Scientist: The target is a DUF695 domain-containing protein from Microvirga, with this sequence: MNWLSRIIGKQPASGGNYILPQQALFIRLDSHSLPAAIYEEYTLSGLESQLEVALGALGEIDGHARGAEDTIIYLYGRDAEAMYRAVERILKTHPLAQDASVTIRKGPPGTARYEIYTLN

The starting minibinder is: MILKVKLEDGKTVEVDLDKFYLREILPMFDEDGNLKYVNLRFLSNDPDSNDVVVIRFNFKDGKVTAVELEAEQ

A model of the two together, with the target as the first chain:
Amino acid sequence: MNWLSRIIGKQPASGGNYILPQQALFIRLDSHSLPAAIYEEYTLSGLESQLEVALGALGEIDGHARGAEDTIIYLYGRDAEAMYRAVERILKTHPLAQDASVTIRKGPPGTARYEIYTLN
Amino acid sequence: MILKVKLEDGKTVEVDLDKFYLREILPMFDEDGNLKYVNLRFLSNDPDSNDVVVIRFNFKDGKVTAVELEAEQ
Repeated sequence: MNWLSRIIGKQPASGGNYILPQQALFIRLDSHSLPAAIYEEYTLSGLESQLEVALGALGEIDGHARGAEDTIIYLYGRDAEAMYRAVERILKTHPLAQDASVTIRKGPPGTARYEIYTLN
Repeated sequence: MILKVKLEDGKTVEVDLDKFYLREILPMFDEDGNLKYVNLRFLSNDPDSNDVVVIRFNFKDGKVTAVELEAEQ
């Protein structure tokens, strides 16, 4: 047994937003290998604004994590496939999302079944 | 519990996990199906806070390296 399993088992019910287990959509952006002009002309916040509009009531953007080579955007809602369909066109056309990939989680965090979709 | 993370630049960052709960475990795999990294996403226990901590464990040649620690709103 590792410490991760113990931490997960100790999670408080929380957050002022008690709802049934949500599904997740993770958008992985290439943050290092695209032409530099792309990163100079387009912003993550601009992309997130477009995603938020397309997402509507289907879910919410919980935030992102910036790494050295990629950035992960975390989306949560009741139906990850519906969220993916709502944002798919933006991801296929936005310059920051070249080489992007999408991961869908339908089961609880830490399950073995994450589905990966490569865009383009 | 205090988690100490040594960054690639040699600096050490400490995270008091008693103030956070684990919201997400995101494994990422390469094209061959091998585990490339795992992101652990922690949210603040304070319902009025939007603080987020993400810790990434990279898997390279059987070794784990934490490469990112970021608090976001």

Colleague: All the structures and binding effects here come from computation, not measurement.

Scientist: What do p.Met28Ile and p.Lys36Gln do for the binder?

Colleague: This candidate scores above the start and becomes the baseline. Binder Lys36 sits near the target's Arg28, positive beside positive, whereas neutral Gln36 hydrogen-bonds to it. Ile28 rests against that arginine as methionine does, and binder Arg23 loses its salt bridge to target Asp62. Relieved repulsion is a plausible explanation, though neither mutation is tested alone.

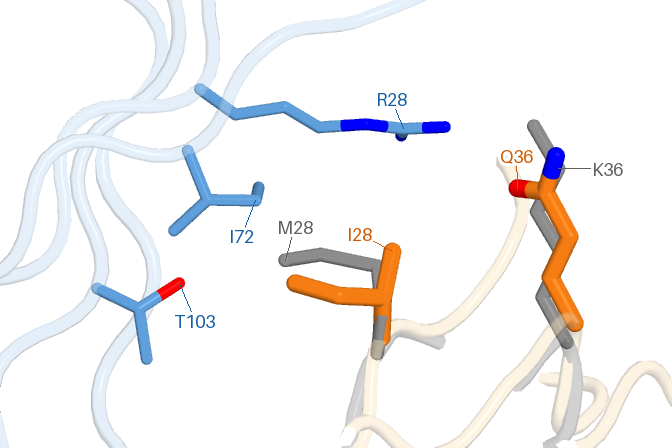
Mutations p.Met28Ile and p.Lys36Gln, old side chains gray and new ones orange, with target Arg28, Ile72 and Thr103 in blue. These views use one predicted model apiece and draw its polar contacts as dashes; some don't hold up in repeat predictions, and the text doesn't count them.

Scientist: What about adding p.Leu26Val and p.Pro27Met?

Colleague: The modelled interface deteriorates sharply. Binder Leu26 spans target Phe26, Ile72, Tyr74 and Tyr114, but the shorter valine reaches only Phe26 and Tyr74. Met27 meets target Gly110 instead of proline's partner, Tyr114. Poorer coverage of this hydrophobic patch probably matters.

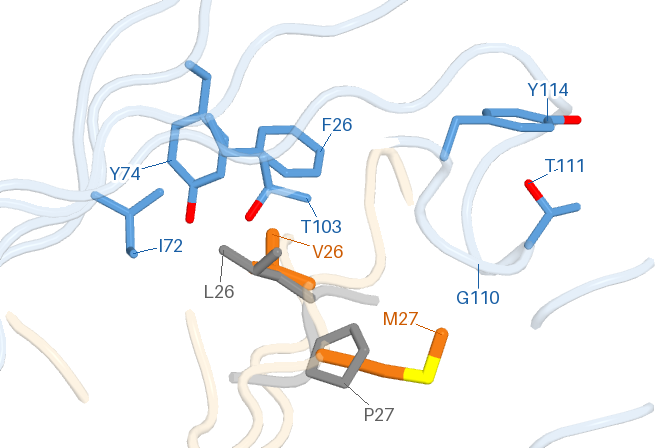
Mutations p.Leu26Val and p.Pro27Met with target Phe26, Ile72, Tyr74, Gly110 and Tyr114.

Scientist: And p.Leu3Lys with p.Glu70Arg?

Colleague: That candidate is predicted to bind more weakly. Binder position 3 has no stable target contact either way. Glu70 lies against target Arg66, which Arg70 only grazes, perhaps because like charges repel. Binder Ala71 also loses its backbone hydrogen bond to that arginine.

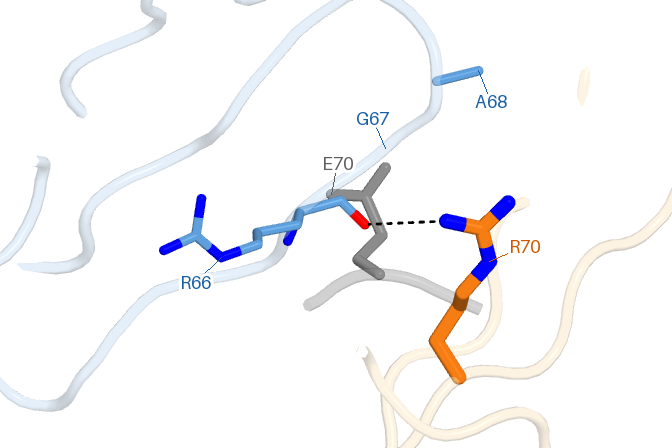
Mutation p.Glu70Arg near target Arg66, Gly67 and Ala68, with the old binder overlaid on the new pose.

Scientist: How do p.Ile28Phe and p.Glu72Ile fare?

Colleague: They score below the baseline. Binder Phe28 keeps contact with target Arg28 and adds target Ile72, but binder position 72 lets go of target Ala65. Hydrogen bonds from binder Gln36 to target Arg28 and binder Ala71 to target Arg66 disappear, possibly outweighing the ring's extra packing.

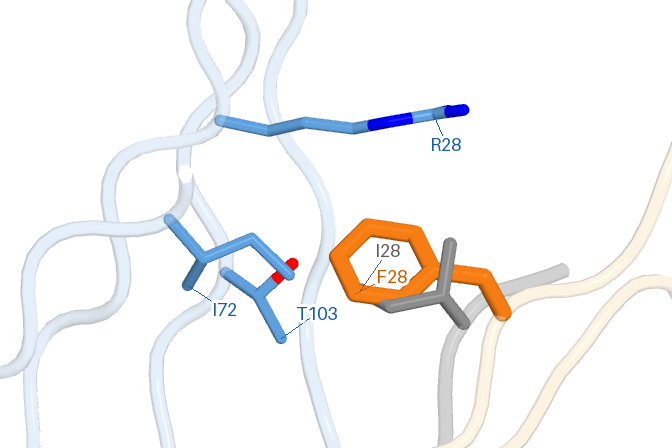
Mutation p.Ile28Phe with target Arg28, Ile72 and Thr103.

Scientist: What happens with p.Asn39Tyr and p.Leu40Lys?

Colleague: This is expected to be a weaker binder. Binder Asn39 hydrogen-bonds to target Tyr74; the bulkier tyrosine instead bonds to target Asp70 and leans on Ile72. Binder position 40 makes no lasting contact before or after. The pose shifts, separating binder Leu22 from target Ile7 and binder Leu26 from target Tyr74.

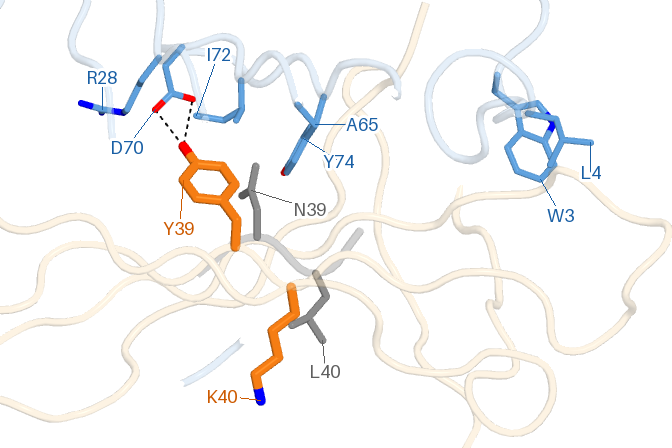
Mutations p.Asn39Tyr and p.Leu40Lys with target Leu4, Asp70, Ile72 and Tyr74.

Scientist: Suppose p.Ile28Gln, p.Arg41Tyr and p.Asn45Trp come together?

Colleague: The modelled interface deteriorates. Binder Tyr41 preserves arginine's hydrogen bonding to target Asp62 and packing against Tyr74, but being neutral it cannot keep the salt bridge, although binder Arg23 forms one there. Trp45 gives up asparagine's contact with target Pro12, while Gln28 still touches target Arg28. Either loss could contribute.

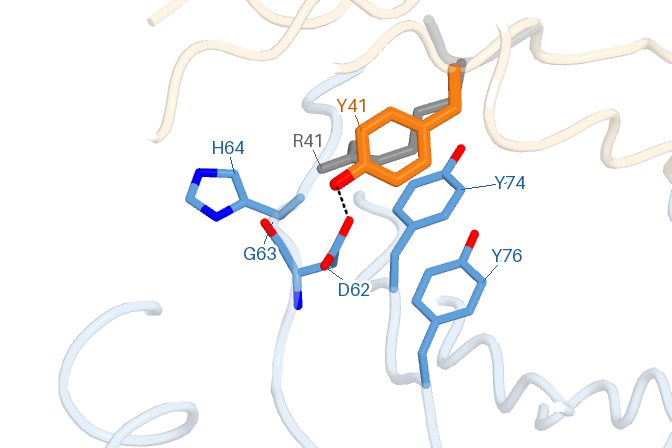
Mutation p.Arg41Tyr with target Asp62, His64 and Tyr74.

Scientist: And p.Tyr37Asn with p.Arg41Lys?

Colleague: The candidate scores far below the baseline. It cannot be placed reliably, so its contacts are unknown. In the baseline, binder Tyr37 hydrogen-bonds to target Arg28 and Asp70, and binder Arg41 grips target Asp62. Asparagine may lack the reach, and lysine, though positive, lacks arginine's broad hydrogen-bonding head.

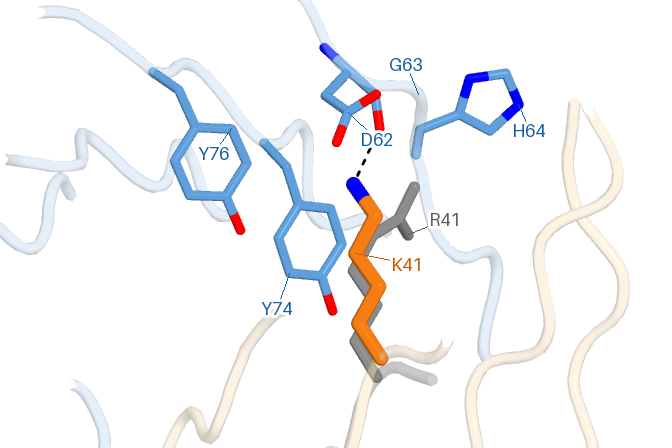
Mutation p.Arg41Lys with target Asp62, Tyr74 and Tyr76.

Scientist: What do p.Gln36Tyr and p.Asn45Tyr give?

Colleague: Binding is predicted to be weaker. Binder Tyr36 hydrogen-bonds to target Glu69 instead of Arg28, and Tyr45 touches target Lys10 as well as Pro12. These gains may not repay the losses nearby: target Tyr74 parts from binder Leu26 and Asn39, and binder Tyr37 stops bonding to target Arg28.

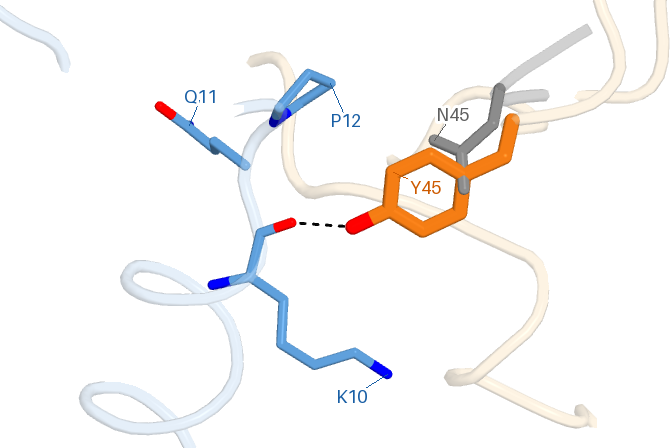
Mutation p.Asn45Tyr with target Lys10, Gln11 and Pro12.

Scientist: How about p.Leu26Phe and p.Leu40Ala?

Colleague: That pair scores below the baseline. The new ring keeps target Phe26 and Ile72 but trades Tyr74 and Tyr114 for Thr103. Binder Ala40, like the leucine, has no settled partner. The pose moves, and binder Tyr37 redirects its hydrogen bonding from target Arg28 and Asp70 to Glu69. Leucine's shape may suit this patch better.

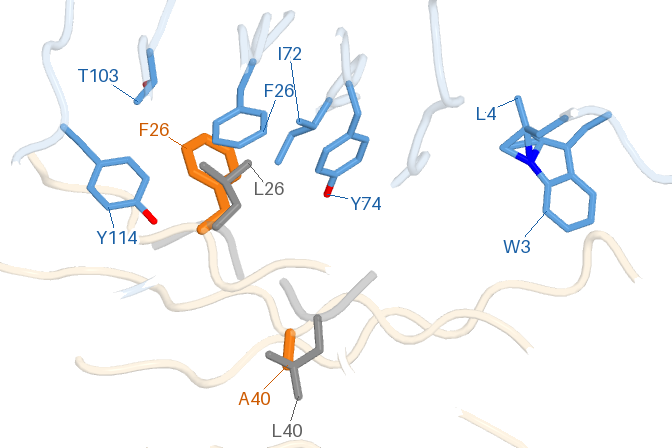
Mutations p.Leu26Phe and p.Leu40Ala with target Phe26, Ile72, Tyr74, Thr103 and Tyr114.

Scientist: What follows from p.Leu22Tyr and p.Ala71Lys?

Colleague: A weaker binder is expected. Binder Leu22 nestles against target Ile7 and Ile8, a natural hydrophobic match, while tyrosine merely brushes target Pro109. Lys71 loses alanine's backbone hydrogen bond to target Arg66 and finds no stable replacement.

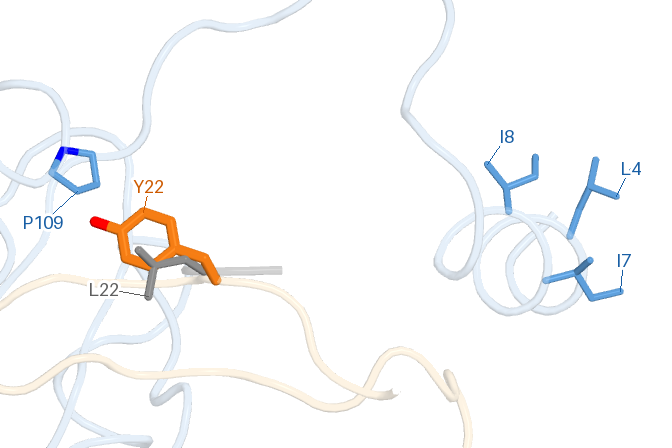
Mutation p.Leu22Tyr with target Ile7, Ile8 and Pro109.

Scientist: And p.Glu24Arg with p.Glu72Asp?

Colleague: This candidate is predicted to bind far more weakly, and has no trustworthy pose. Binder Glu24 forms a salt bridge with target Arg105, hydrogen-bonds to Tyr76 and lies against Phe26 and Tyr74. Reversing its charge would plausibly repel Arg105, though shortening binder Glu72, which touches target Ala65, may contribute.

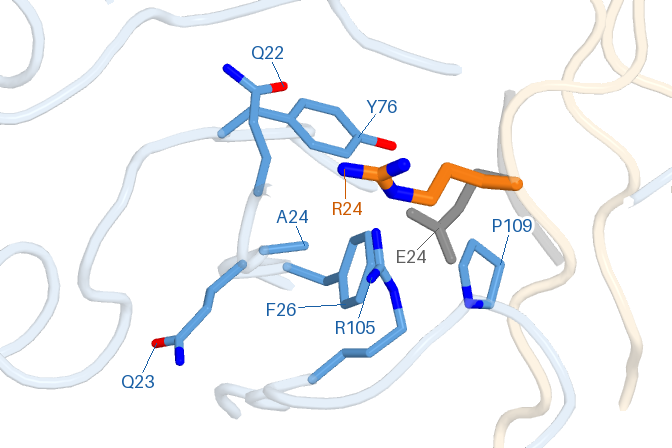
Mutation p.Glu24Arg, overlaid on the earlier design's pose, with target Phe26, Tyr76 and Arg105.

Scientist: What about p.Glu8Asn and p.Pro27Phe?

Colleague: The modelled interface deteriorates. Binder loop position 8 holds no target residue in either form. Phe27 retains proline's contact with target Tyr114 and adds Gly110, but binder Gln36 and Tyr37 lose their hydrogen bonds to target Arg28, so the cost may be indirect.

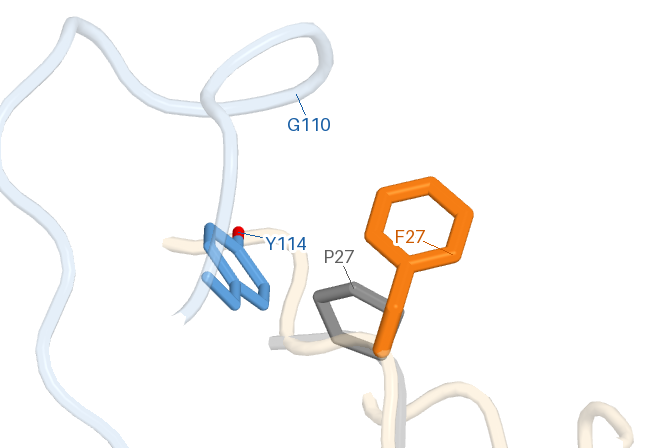
Mutation p.Pro27Phe with target Gly110 and Tyr114.

Scientist: How do p.Asn39Asp, p.Pro47Asp and p.Glu70Lys compare?

Colleague: This candidate is predicted to bind more tightly and becomes the baseline. The local contacts don't explain why: binder Asp39 loses the hydrogen bond to target Tyr74 and only skims Ile72, Asp47 drops a faint contact with target Ser14, and Lys70 leaves target Arg66. The shifted pose may help, bringing a backbone hydrogen bond between binder Leu22 and target Ile7 and a bond from binder Tyr37 to target Glu69, though binder Gln36 releases target Arg28.

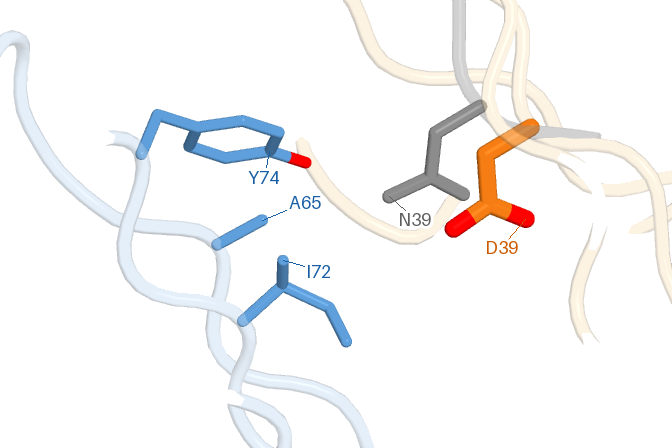
Mutation p.Asn39Asp with target Ala65, Ile72 and Tyr74.

Scientist: What if p.Tyr21Arg, p.Ile25Pro and p.Ile28Arg are added?

Colleague: The result scores far below the new baseline, with no dependable placement. Binder Ile25 touches target Gly110 and hydrogen-bonds through its backbone to Tyr114; proline lacks an amide hydrogen and often distorts strands. Binder Arg28 would face the target's own Arg28, and Arg21 replaces a ring resting on target Gly9. Any of these could be responsible.

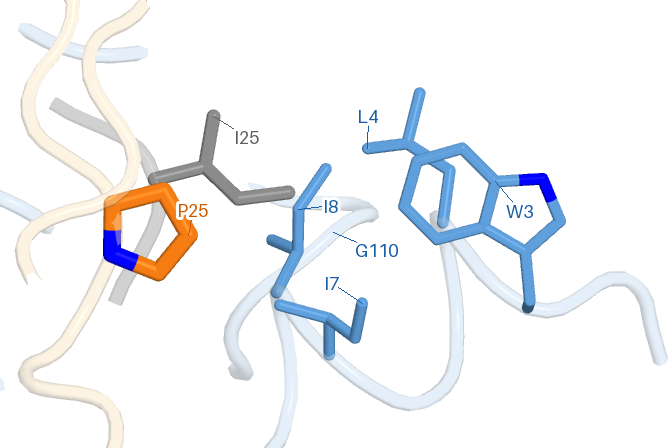
Mutation p.Ile25Pro with target Leu4, Ile7 and Gly110.

Scientist: And p.Asn50Asp with p.Val67Thr?

Colleague: The modelled interface improves greatly, and both mutations join the baseline. Neither new residue holds the target steadily; previously, binder Asn50 has no partner and Val67 just brushes target Ala65, Arg66 and Gly67. The pose shifts so that binder Leu69 settles against target Ala65 and Arg66, yet binder Leu22 leaves target Ile7 and Ile8, and binder Arg23 approaches positive target Arg105. The contacts don't readily explain so large a gain.

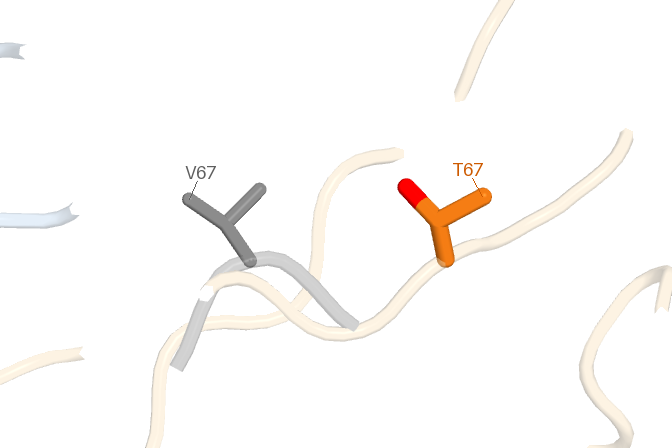
Mutation p.Val67Thr, with the old binder overlaid on the new pose and no target residue near enough to draw.

Scientist: What do p.Lys70Trp and p.Gln73Ser do?

Colleague: They are expected to make a much weaker binder. Binder Lys70 now pairs backbone to backbone with target Arg66, whereas tryptophan only lies against it. Binder Gln73 hydrogen-bonds to target Asp62, a contact the shorter serine loses. The pose shifts and binder Val54 leaves target Ala65, suggesting that the binder's tail helps anchor this edge.

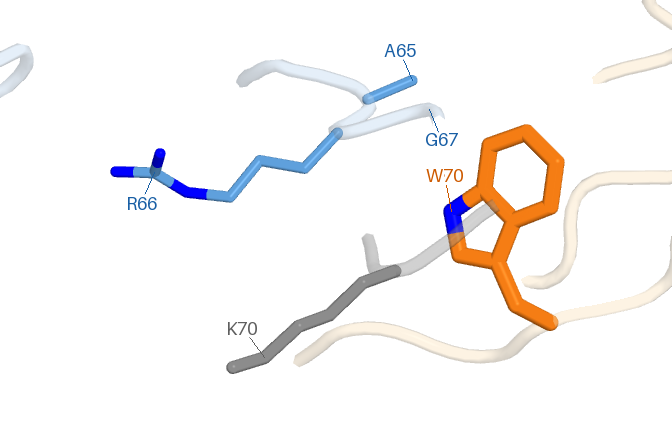
Mutation p.Lys70Trp near target Ala65, Arg66 and Gly67, with the old binder overlaid on the new pose.

Scientist: Which design comes out best overall?

Colleague: The one carrying p.Met28Ile, p.Lys36Gln, p.Asn39Asp, p.Pro47Asp, p.Asn50Asp, p.Val67Thr and p.Glu70Lys. It scores far above the start, with a confidently predicted interface. Its sequence is: MILKVKLEDGKTVEVDLDKFYLREILPIFDEDGNLQYVDLRFLSNDDDSDDVVVIRFNFKDGKVTATELKAEQ

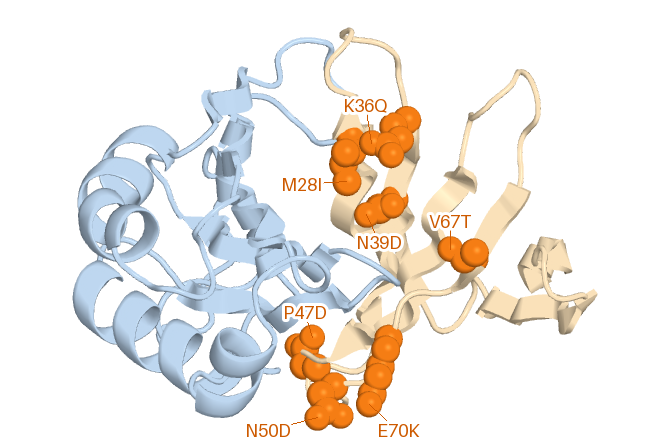
The whole final complex, target pale blue and binder pale orange, with side chains that differ from the start as orange spheres.

Scientist: So what does this target want from a binder?

Colleague: The predictions favor a binder strand with acidic Glu24 facing target Arg105 and Tyr76, followed by moderately sized nonpolar residues: Ile25, Leu26 and Pro27 covering target Gly110, Phe26 and Tyr114, and Ile28 against target Arg28. They favor complementary charges around it, with binder Arg41, Arg56 and Asp47 meeting target Asp62, Asp70 and Lys10 respectively in the final model, and a neutral glutamine at binder position 36. At the tail, binder positions 70 and 72 pair their backbones with target Arg66 and His64, while polar Gln73 reaches target Asp62.

They disfavor candidates that reverse binder Glu24's charge, put proline at 25, resize Leu26, replace Arg41 or disturb the tail's pairing, and every candidate introducing an aromatic ring scores below its baseline. Because the mutations always come in groups, each single-position preference remains an inference.